# Nanobody mutations against acetate–CoA ligase

The target is acetate–CoA ligase (ADP-forming): MKILTEHEAKKLLSKYGIPVTKESIAKSPDEASAIAQQIGTPVAMKISSPDISHKSDVGGVALNVNVHDAKSTYDKILLQIKKVASDARIEGILVQQMAPPGHEIIVGLKKDAQFGHAIMFGLGGIFVEVYKDVSFRVAPIERNEALAMISEIKGYPILKGIRGRKPADIEAIARVLVAVSEMAQKENIIELDINPLIVDEKGAVAVDARAMIDV

The starting nanobody, numbered sequentially: QVQLVESGGGLVQTGDSLRLSCAASGRSISYYSMGWFRQAPGKERELVAAINDDGSTTYYADFAKGRFTISRDNAKNMLYLRMSSLKPEDTAVYYCAARFGSGPINAERFYDYWGQGTQVTVSS

Predicted complex (target, then binder):
Amino acid sequence: MKILTEHEAKKLLSKYGIPVTKESIAKSPDEASAIAQQIGTPVAMKISSPDISHKSDVGGVALNVNVHDAKSTYDKILLQIKKVASDARIEGILVQQMAPPGHEIIVGLKKDAQFGHAIMFGLGGIFVEVYKDVSFRVAPIERNEALAMISEIKGYPILKGIRGRKPADIEAIARVLVAVSEMAQKENIIELDINPLIVDEKGAVAVDARAMIDV
Amino acid sequence: QVQLVESGGGLVQTGDSLRLSCAASGRSISYYSMGWFRQAPGKERELVAAINDDGSTTYYADFAKGRFTISRDNAKNMLYLRMSSLKPEDTAVYYCAARFGSGPINAERFYDYWGQGTQVTVSS
């Protein structure tokens, strides 16, 4: 079993046409500055390590970084990580566009010993975690089944745009679910989650992802 | 795979406090939501408290609210349950459990990894 880094997981998503945040791994302060300029500021900068899942807990995240601060921010993150997690394997610093505003969605995929791959859909945070407002399907699924599982959650009216919020692009969510279903058929995934998938009226983007694969 | 070992159980009196610990190895618990479950003699195992991977969401069973506190230290790879105002009905084997990734934290069926349990006995 292998746990992918966030960047590795998002590269896998991109292979299946799932939109991901603009991002690259920087391996020097100069690279961090160059990537930030290429992406457009402000950016997020995050430690990238297979040994570090929750980067904020260790001081490994900086938000709202402009190009002028990218080099010093790179050094600050590495210094902090060397101090608090000196044994961590470091891939580099992920330089990433800031998350766009929108609806927060979770999409999950888990290998089930009895049923093959289960796909999960829900709204982010407490809706999924505590209220258990989720829907499931066994892969493979097609567009109509993806649309059905989206509409089944109790929180669906939020996605249609209540209380002045803009509606989510439901078709974009469905395309992500179908793509995840295709991944389940073609990759050795034990578990994958996209959290958050940010969805506005114009589309969806995977901002963060985690994956465990069978090697 | 993550391995979980509970400790800190024992015999205590009504009204006492006790802190359970769960030491994880093999993987960082930062990839997992974690929970404490308990099983009293002759009863089904039940959720006590749960905490998501970064600690931003917690859940407590009704009997635990106001008396028990779940916490985690991802850097030390530890999960904790502080129990106060203990009652005889809190007597049970307490289990540490983990689940990978996103999803509900407050249902036993989503937890794949379990410790062997630690006995807590609360006398009158």

Structures and outcomes are computed, not measured, with each binding effect judged from the interface of a predicted complex.

## S30T and P104K

Are S30T and P104K bad news for binding?

Result: Yes, predicted binding suffers. In the starting design, S30 in CDR1 hydrogen-bonds through its backbone to target S53 and H54, while P104 in CDR3 rests against target K132. The mutant cannot be placed reliably, so its contacts offer no explanation. The starting design remains the template.

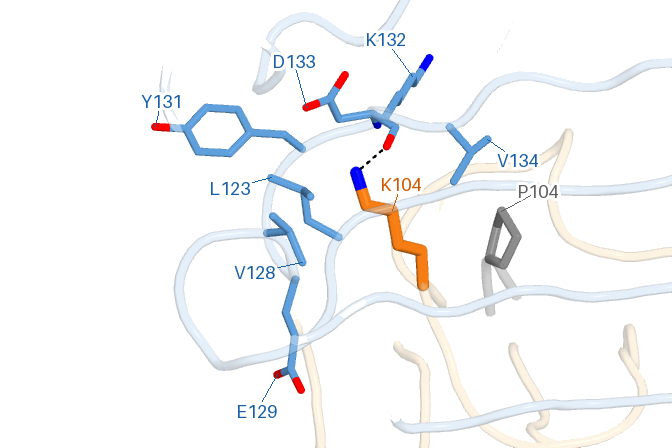
P104K near target E129, K132 and V134, with the old side chain gray, the new one orange and target residues blue. These views use one predicted model apiece and draw its polar contacts as dashes; the text goes by what most predictions agree on, which may be fewer bonds.

## F110I

Weaker or stronger: the binder with F110I?

Result: Neither, by prediction. This CDR3 side chain moves from target F136 to V134 as the pose shifts. Binder R27 gains a salt bridge to target E191, while binder T57 loses its hydrogen bond to target E129, changes that may offset each other. The template keeps F110.

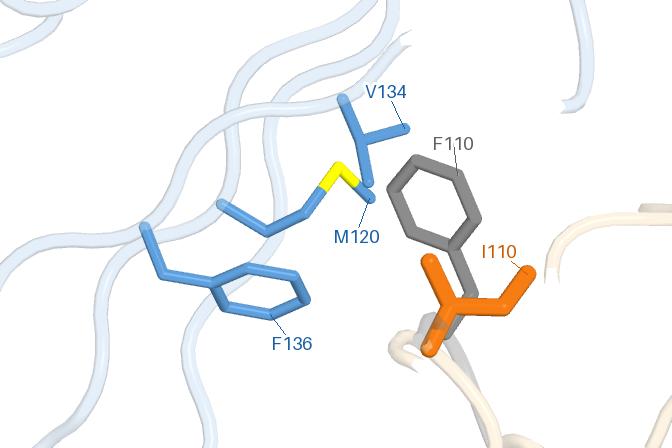
F110I near target M120, V134 and F136, with the old binder laid onto the new pose.

## Y31Q

Is Y31Q expected to improve, impair or maintain binding?

Result: It likely improves binding. The CDR1 tyrosine touches target I3 and S53 and hydrogen-bonds to the P50 backbone. Glutamine gives up I3 and P50 but stays against S53, adding a hydrogen bond from its own backbone. A slimmer polar residue may let the loop settle better. Y31Q joins the template.

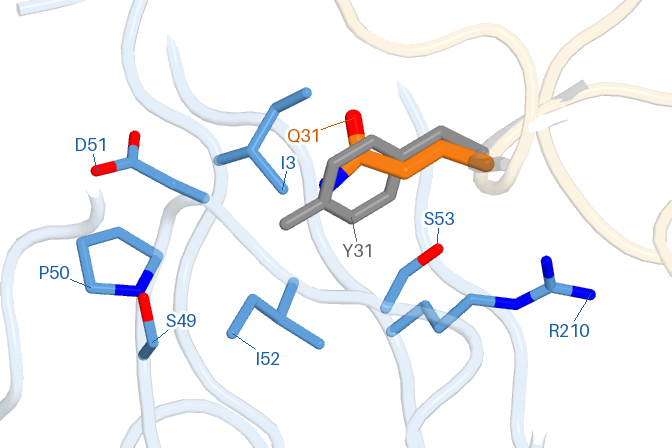
Y31Q near target I3, P50, S53 and R210.

## D53S and I105K

Do D53S and I105K reduce the binder's affinity?

Result: No, predicted affinity seems steady. In CDR2, serine gives up aspartate's salt bridge to target R210 and only grazes target H54, though the backbones of binder Q31 and F100 gain bonds to R210. In CDR3, lysine keeps isoleucine's backbone-to-backbone bond with target E129, which needs no particular side chain. Neither mutation is kept.

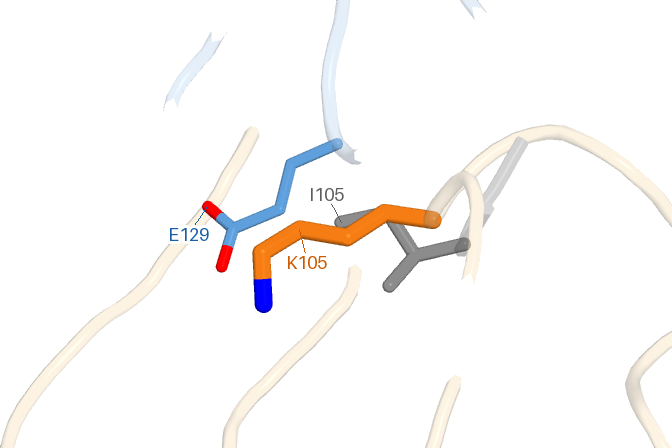
I105K beside target E129.

## F100L

Does F100L weaken binding?

Result: Yes, predicted binding falls sharply. F100 in CDR3 lies against target I3, E191, R210, A211 and M212, whereas the leucine mutant has no dependable placement. Leucine is also hydrophobic, but probably lacks the broad, flat face needed to cover this patch. F100 stays.

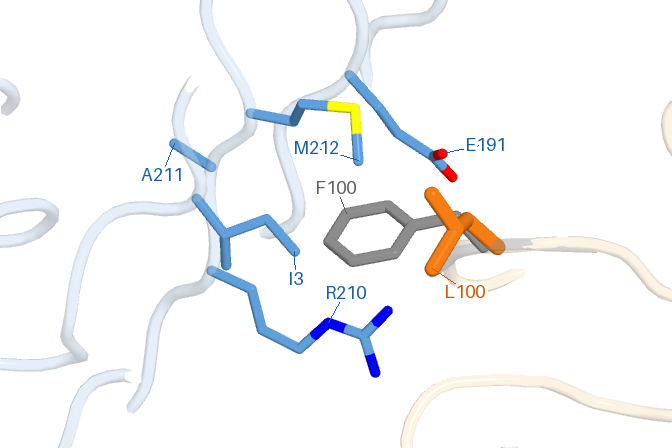
F100L among target I3, E191, R210, A211 and M212.

## S30F

Is binding preserved, improved or reduced following S30F?

Result: Reduced, in the model. Phenylalanine touches target S53 and H54 but loses serine's hydrogen bond to S53. The bond from binder framework residue N74 to target D57 also disappears. A bulky ring seems a poor trade at this polar spot, and the template keeps S30.

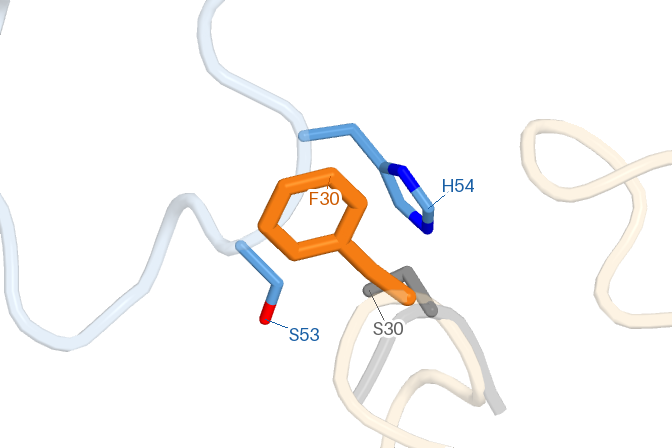
S30F beside target S53 and H54.

## G101N

Is G101N bad news for binding?

Result: Yes, predicted binding suffers badly. G101 in CDR3 only brushes target D193 and R210, yet the mutant's position on the target becomes uncertain. There may be no room for a side chain, or the loop may need glycine's backbone freedom. G101 stays.

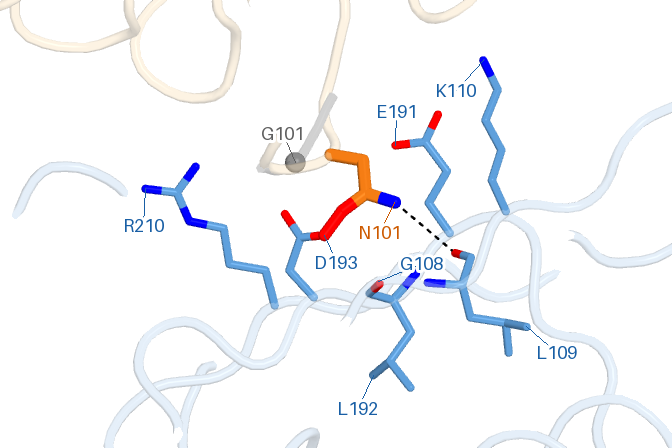
G101N near target E191, L192, D193 and R210.

## D54K and F100W

Weaker or stronger: the binder with D54K and F100W?

Result: Stronger, by prediction. Lysine in CDR2 touches target H54, as aspartate does. Tryptophan loses target I3 but still covers E191, R210, A211 and M212. The larger ring may fit better, or the charge reversal may help, but this mutant cannot separate the two. Both enter the template.

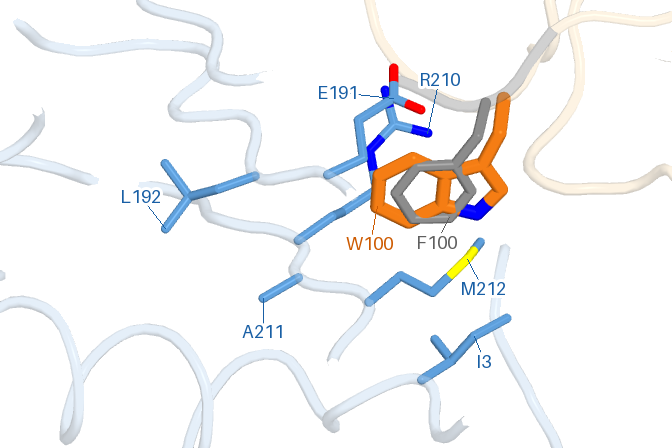
F100W among target I3, E191, R210, A211 and M212.

## N52T and D53R

Are N52T and D53R expected to improve, impair or maintain binding?

Result: They likely improve it. In CDR2, threonine stays against target E129 but loses asparagine's hydrogen bond. Arginine replaces the salt bridge to target R210 with direct contact between like charges. Arginines can stack their flat ends, and new hydrogen bonds from binder Q31 and W100 to R210 may outweigh the repulsion. Both mutations are carried forward, their separate contributions unknown.

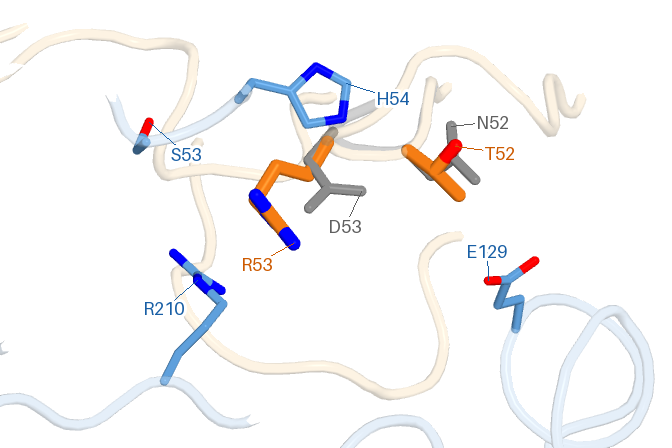
N52T and D53R near target H54, E129 and R210.

## P104D and F110V

Do P104D and F110V reduce the binder's affinity?

Result: Yes, predicted affinity drops steeply. In the template, P104 meets target K132 and V134, and F110 meets target F136. The mutant yields no trustworthy complex. Losing proline's rigidity, the aromatic contact or both could be responsible, and neither mutation is kept.

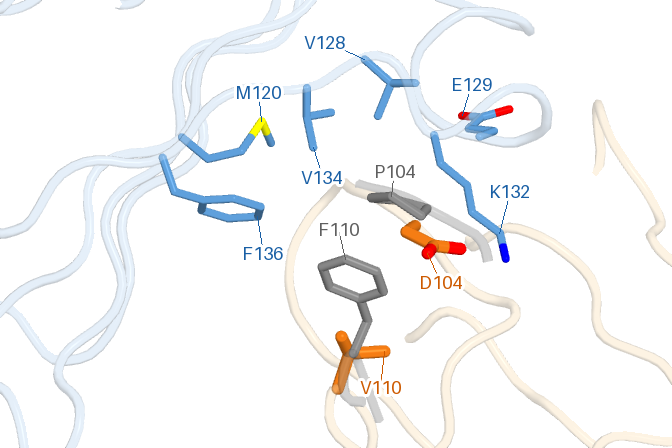
P104D and F110V near target K132, V134 and F136.

## R53S and W100F

Do R53S and W100F weaken binding?

Result: Yes, modelled binding is far weaker. Serine hydrogen-bonds to target R210 instead of lying against it. Phenylalanine regains target I3, but the bonds to R210 from this position's backbone and from binder Q31's side chain vanish. The network around R210 seems to loosen, although neither mutation can be blamed alone. The template stands.

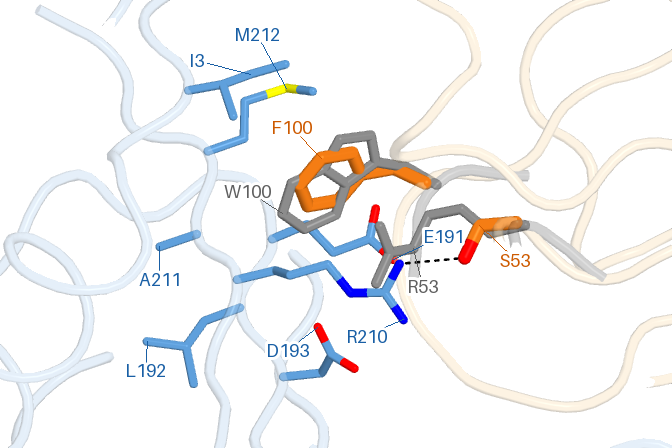
R53S and W100F near target I3, E191, R210 and M212.

## R53Q

Is binding preserved, improved or reduced following R53Q?

Result: Greatly reduced, by prediction. Glutamine touches target H54 and hydrogen-bonds to R210, but binder Q31 and W100 lose bonds to R210, and binder G101 loses its bond to target E191. This single mutation suggests that arginine's packing supports the neighboring contacts despite its charge. R53 stays.

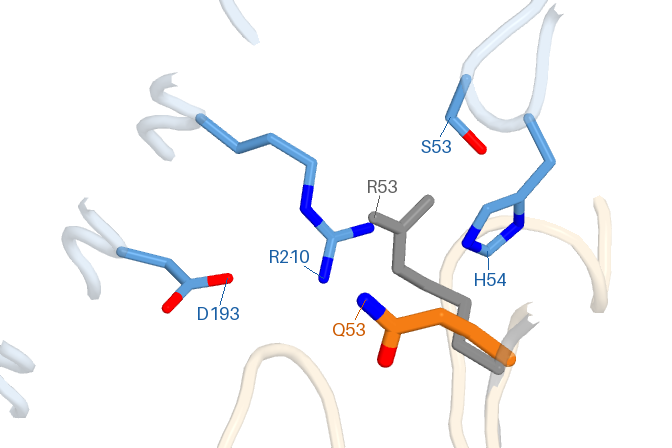
R53Q near target H54, D193 and R210.

## P104W

Is P104W bad news for binding?

Result: Yes, computed binding suffers heavily. Tryptophan leaves target K132, keeps V134, reaches I106, M120 and F121, and bonds backbone to backbone with V128. These gains do not explain the drop. Losing proline may disturb the wider fit, since binder S102 leaves target I106 and binder Q31 loses a bond to target R210. P104 stays.

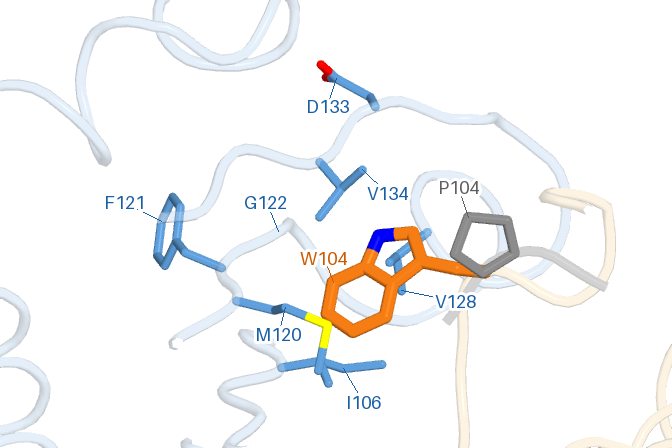
P104W among target I106, M120, F121, V128 and V134.

## S102D and P104N

Weaker or stronger: the binder with S102D and P104N?

Result: Far weaker, by prediction. S102 in CDR3 touches target I106 and hydrogen-bonds to D193 and N195. The mutant has no reliable placement, but aspartate could repel target D193, and replacing proline could slacken the loop. Neither mutation is kept.

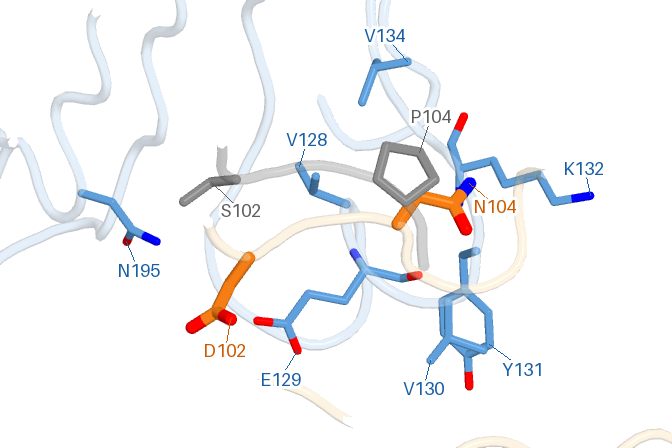
S102D and P104N near target K132, V134 and N195, with the mutant laid onto the template's pose.

## W100K and D112S

Are W100K and D112S expected to improve, impair or maintain binding?

Result: They likely impair it severely. CDR3 loses both the ring that covers the patch around target M212 and the carboxylate that pairs with target K110. Either loss could matter, and the modelled complex is too uncertain to say which. The template is unchanged.

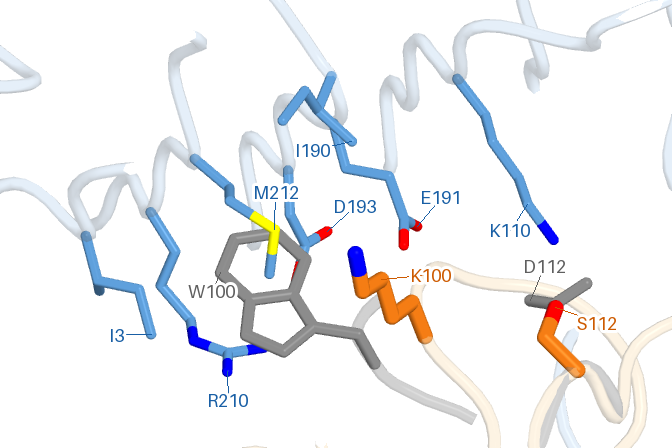
W100K and D112S near target K110, E191, R210 and M212, with the mutant laid onto the template's pose.

## Q31N and T57S

Do Q31N and T57S reduce the binder's affinity?

Result: Yes, predicted affinity decreases greatly. In the template, Q31 hydrogen-bonds to target R210, and T57 in CDR2 to target E129. Asparagine may fall short and serine may be less well oriented, but the mutant's contacts cannot be read with confidence. Q31 and T57 stay.

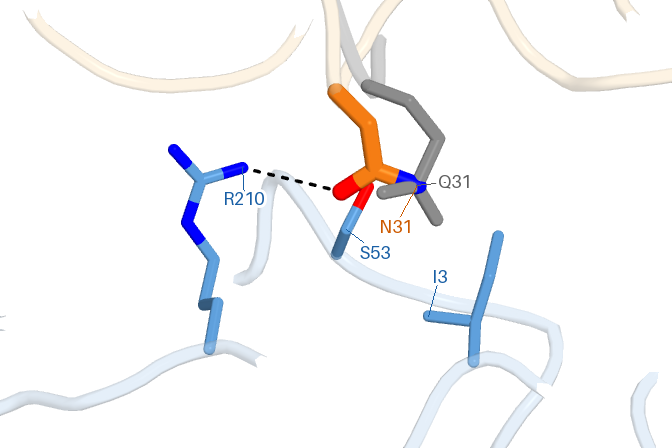
Q31N near target I3, S53 and R210.

## S102V and P104V

Do S102V and P104V weaken binding?

Result: Yes, predicted binding is much weaker. Valine lacks the hydroxyl that S102 offers target D193 and N195, and the ring that P104 sets against target K132 and V134. With no credible placement for the mutant, both explanations remain tentative. Neither mutation is kept.

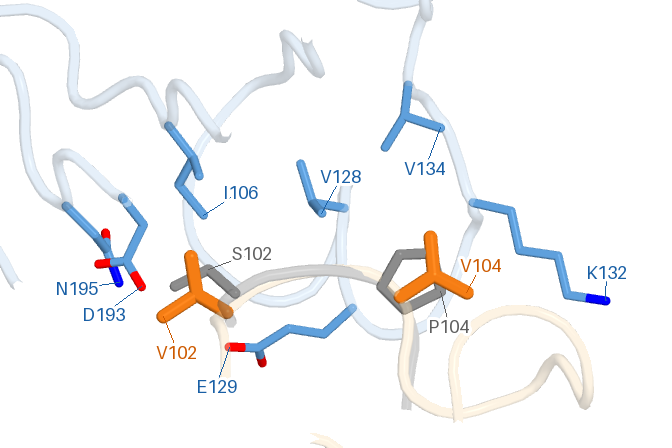
S102V and P104V near target K132, V134, D193 and N195.

## What the predictions favor

The best design carries Y31Q, N52T, D53R, D54K and F100W, and has a confidently modelled interface with far better predicted binding than the start: QVQLVESGGGLVQTGDSLRLSCAASGRSISQYSMGWFRQAPGKERELVAAITRKGSTTYYADFAKGRFTISRDNAKNMLYLRMSSLKPEDTAVYYCAARWGSGPINAERFYDYWGQGTQVTVSS

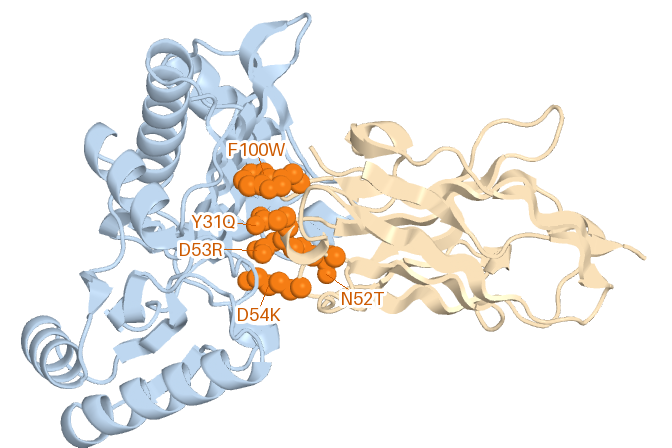
The final complex, with the target pale blue, the binder pale orange and mutated side chains as orange spheres.

The predictions favor a binder that surrounds target R210 with a large aromatic residue at 100, glutamine at 31 and arginine at 53. Packing and hydrogen bonds seem to count for more there than opposite charge. Binder T52 and K54 are compatible with this arrangement, but neither is tested alone.

In CDR3, the predictions favor glycine at 101 and proline at 104. They also support a small hydroxyl at 102 facing target D193 and N195, and an acid at 112 facing target K110, though that evidence comes from paired mutations. Binder positions 105 and 110 look more tolerant, accepting lysine and isoleucine respectively in earlier templates.

The changes to avoid in the binder are a bulky ring at 30, a non-aromatic residue at 100, a shorter polar substitute for R53, and replacement of G101 or P104, even when the new side chain reaches more of the target.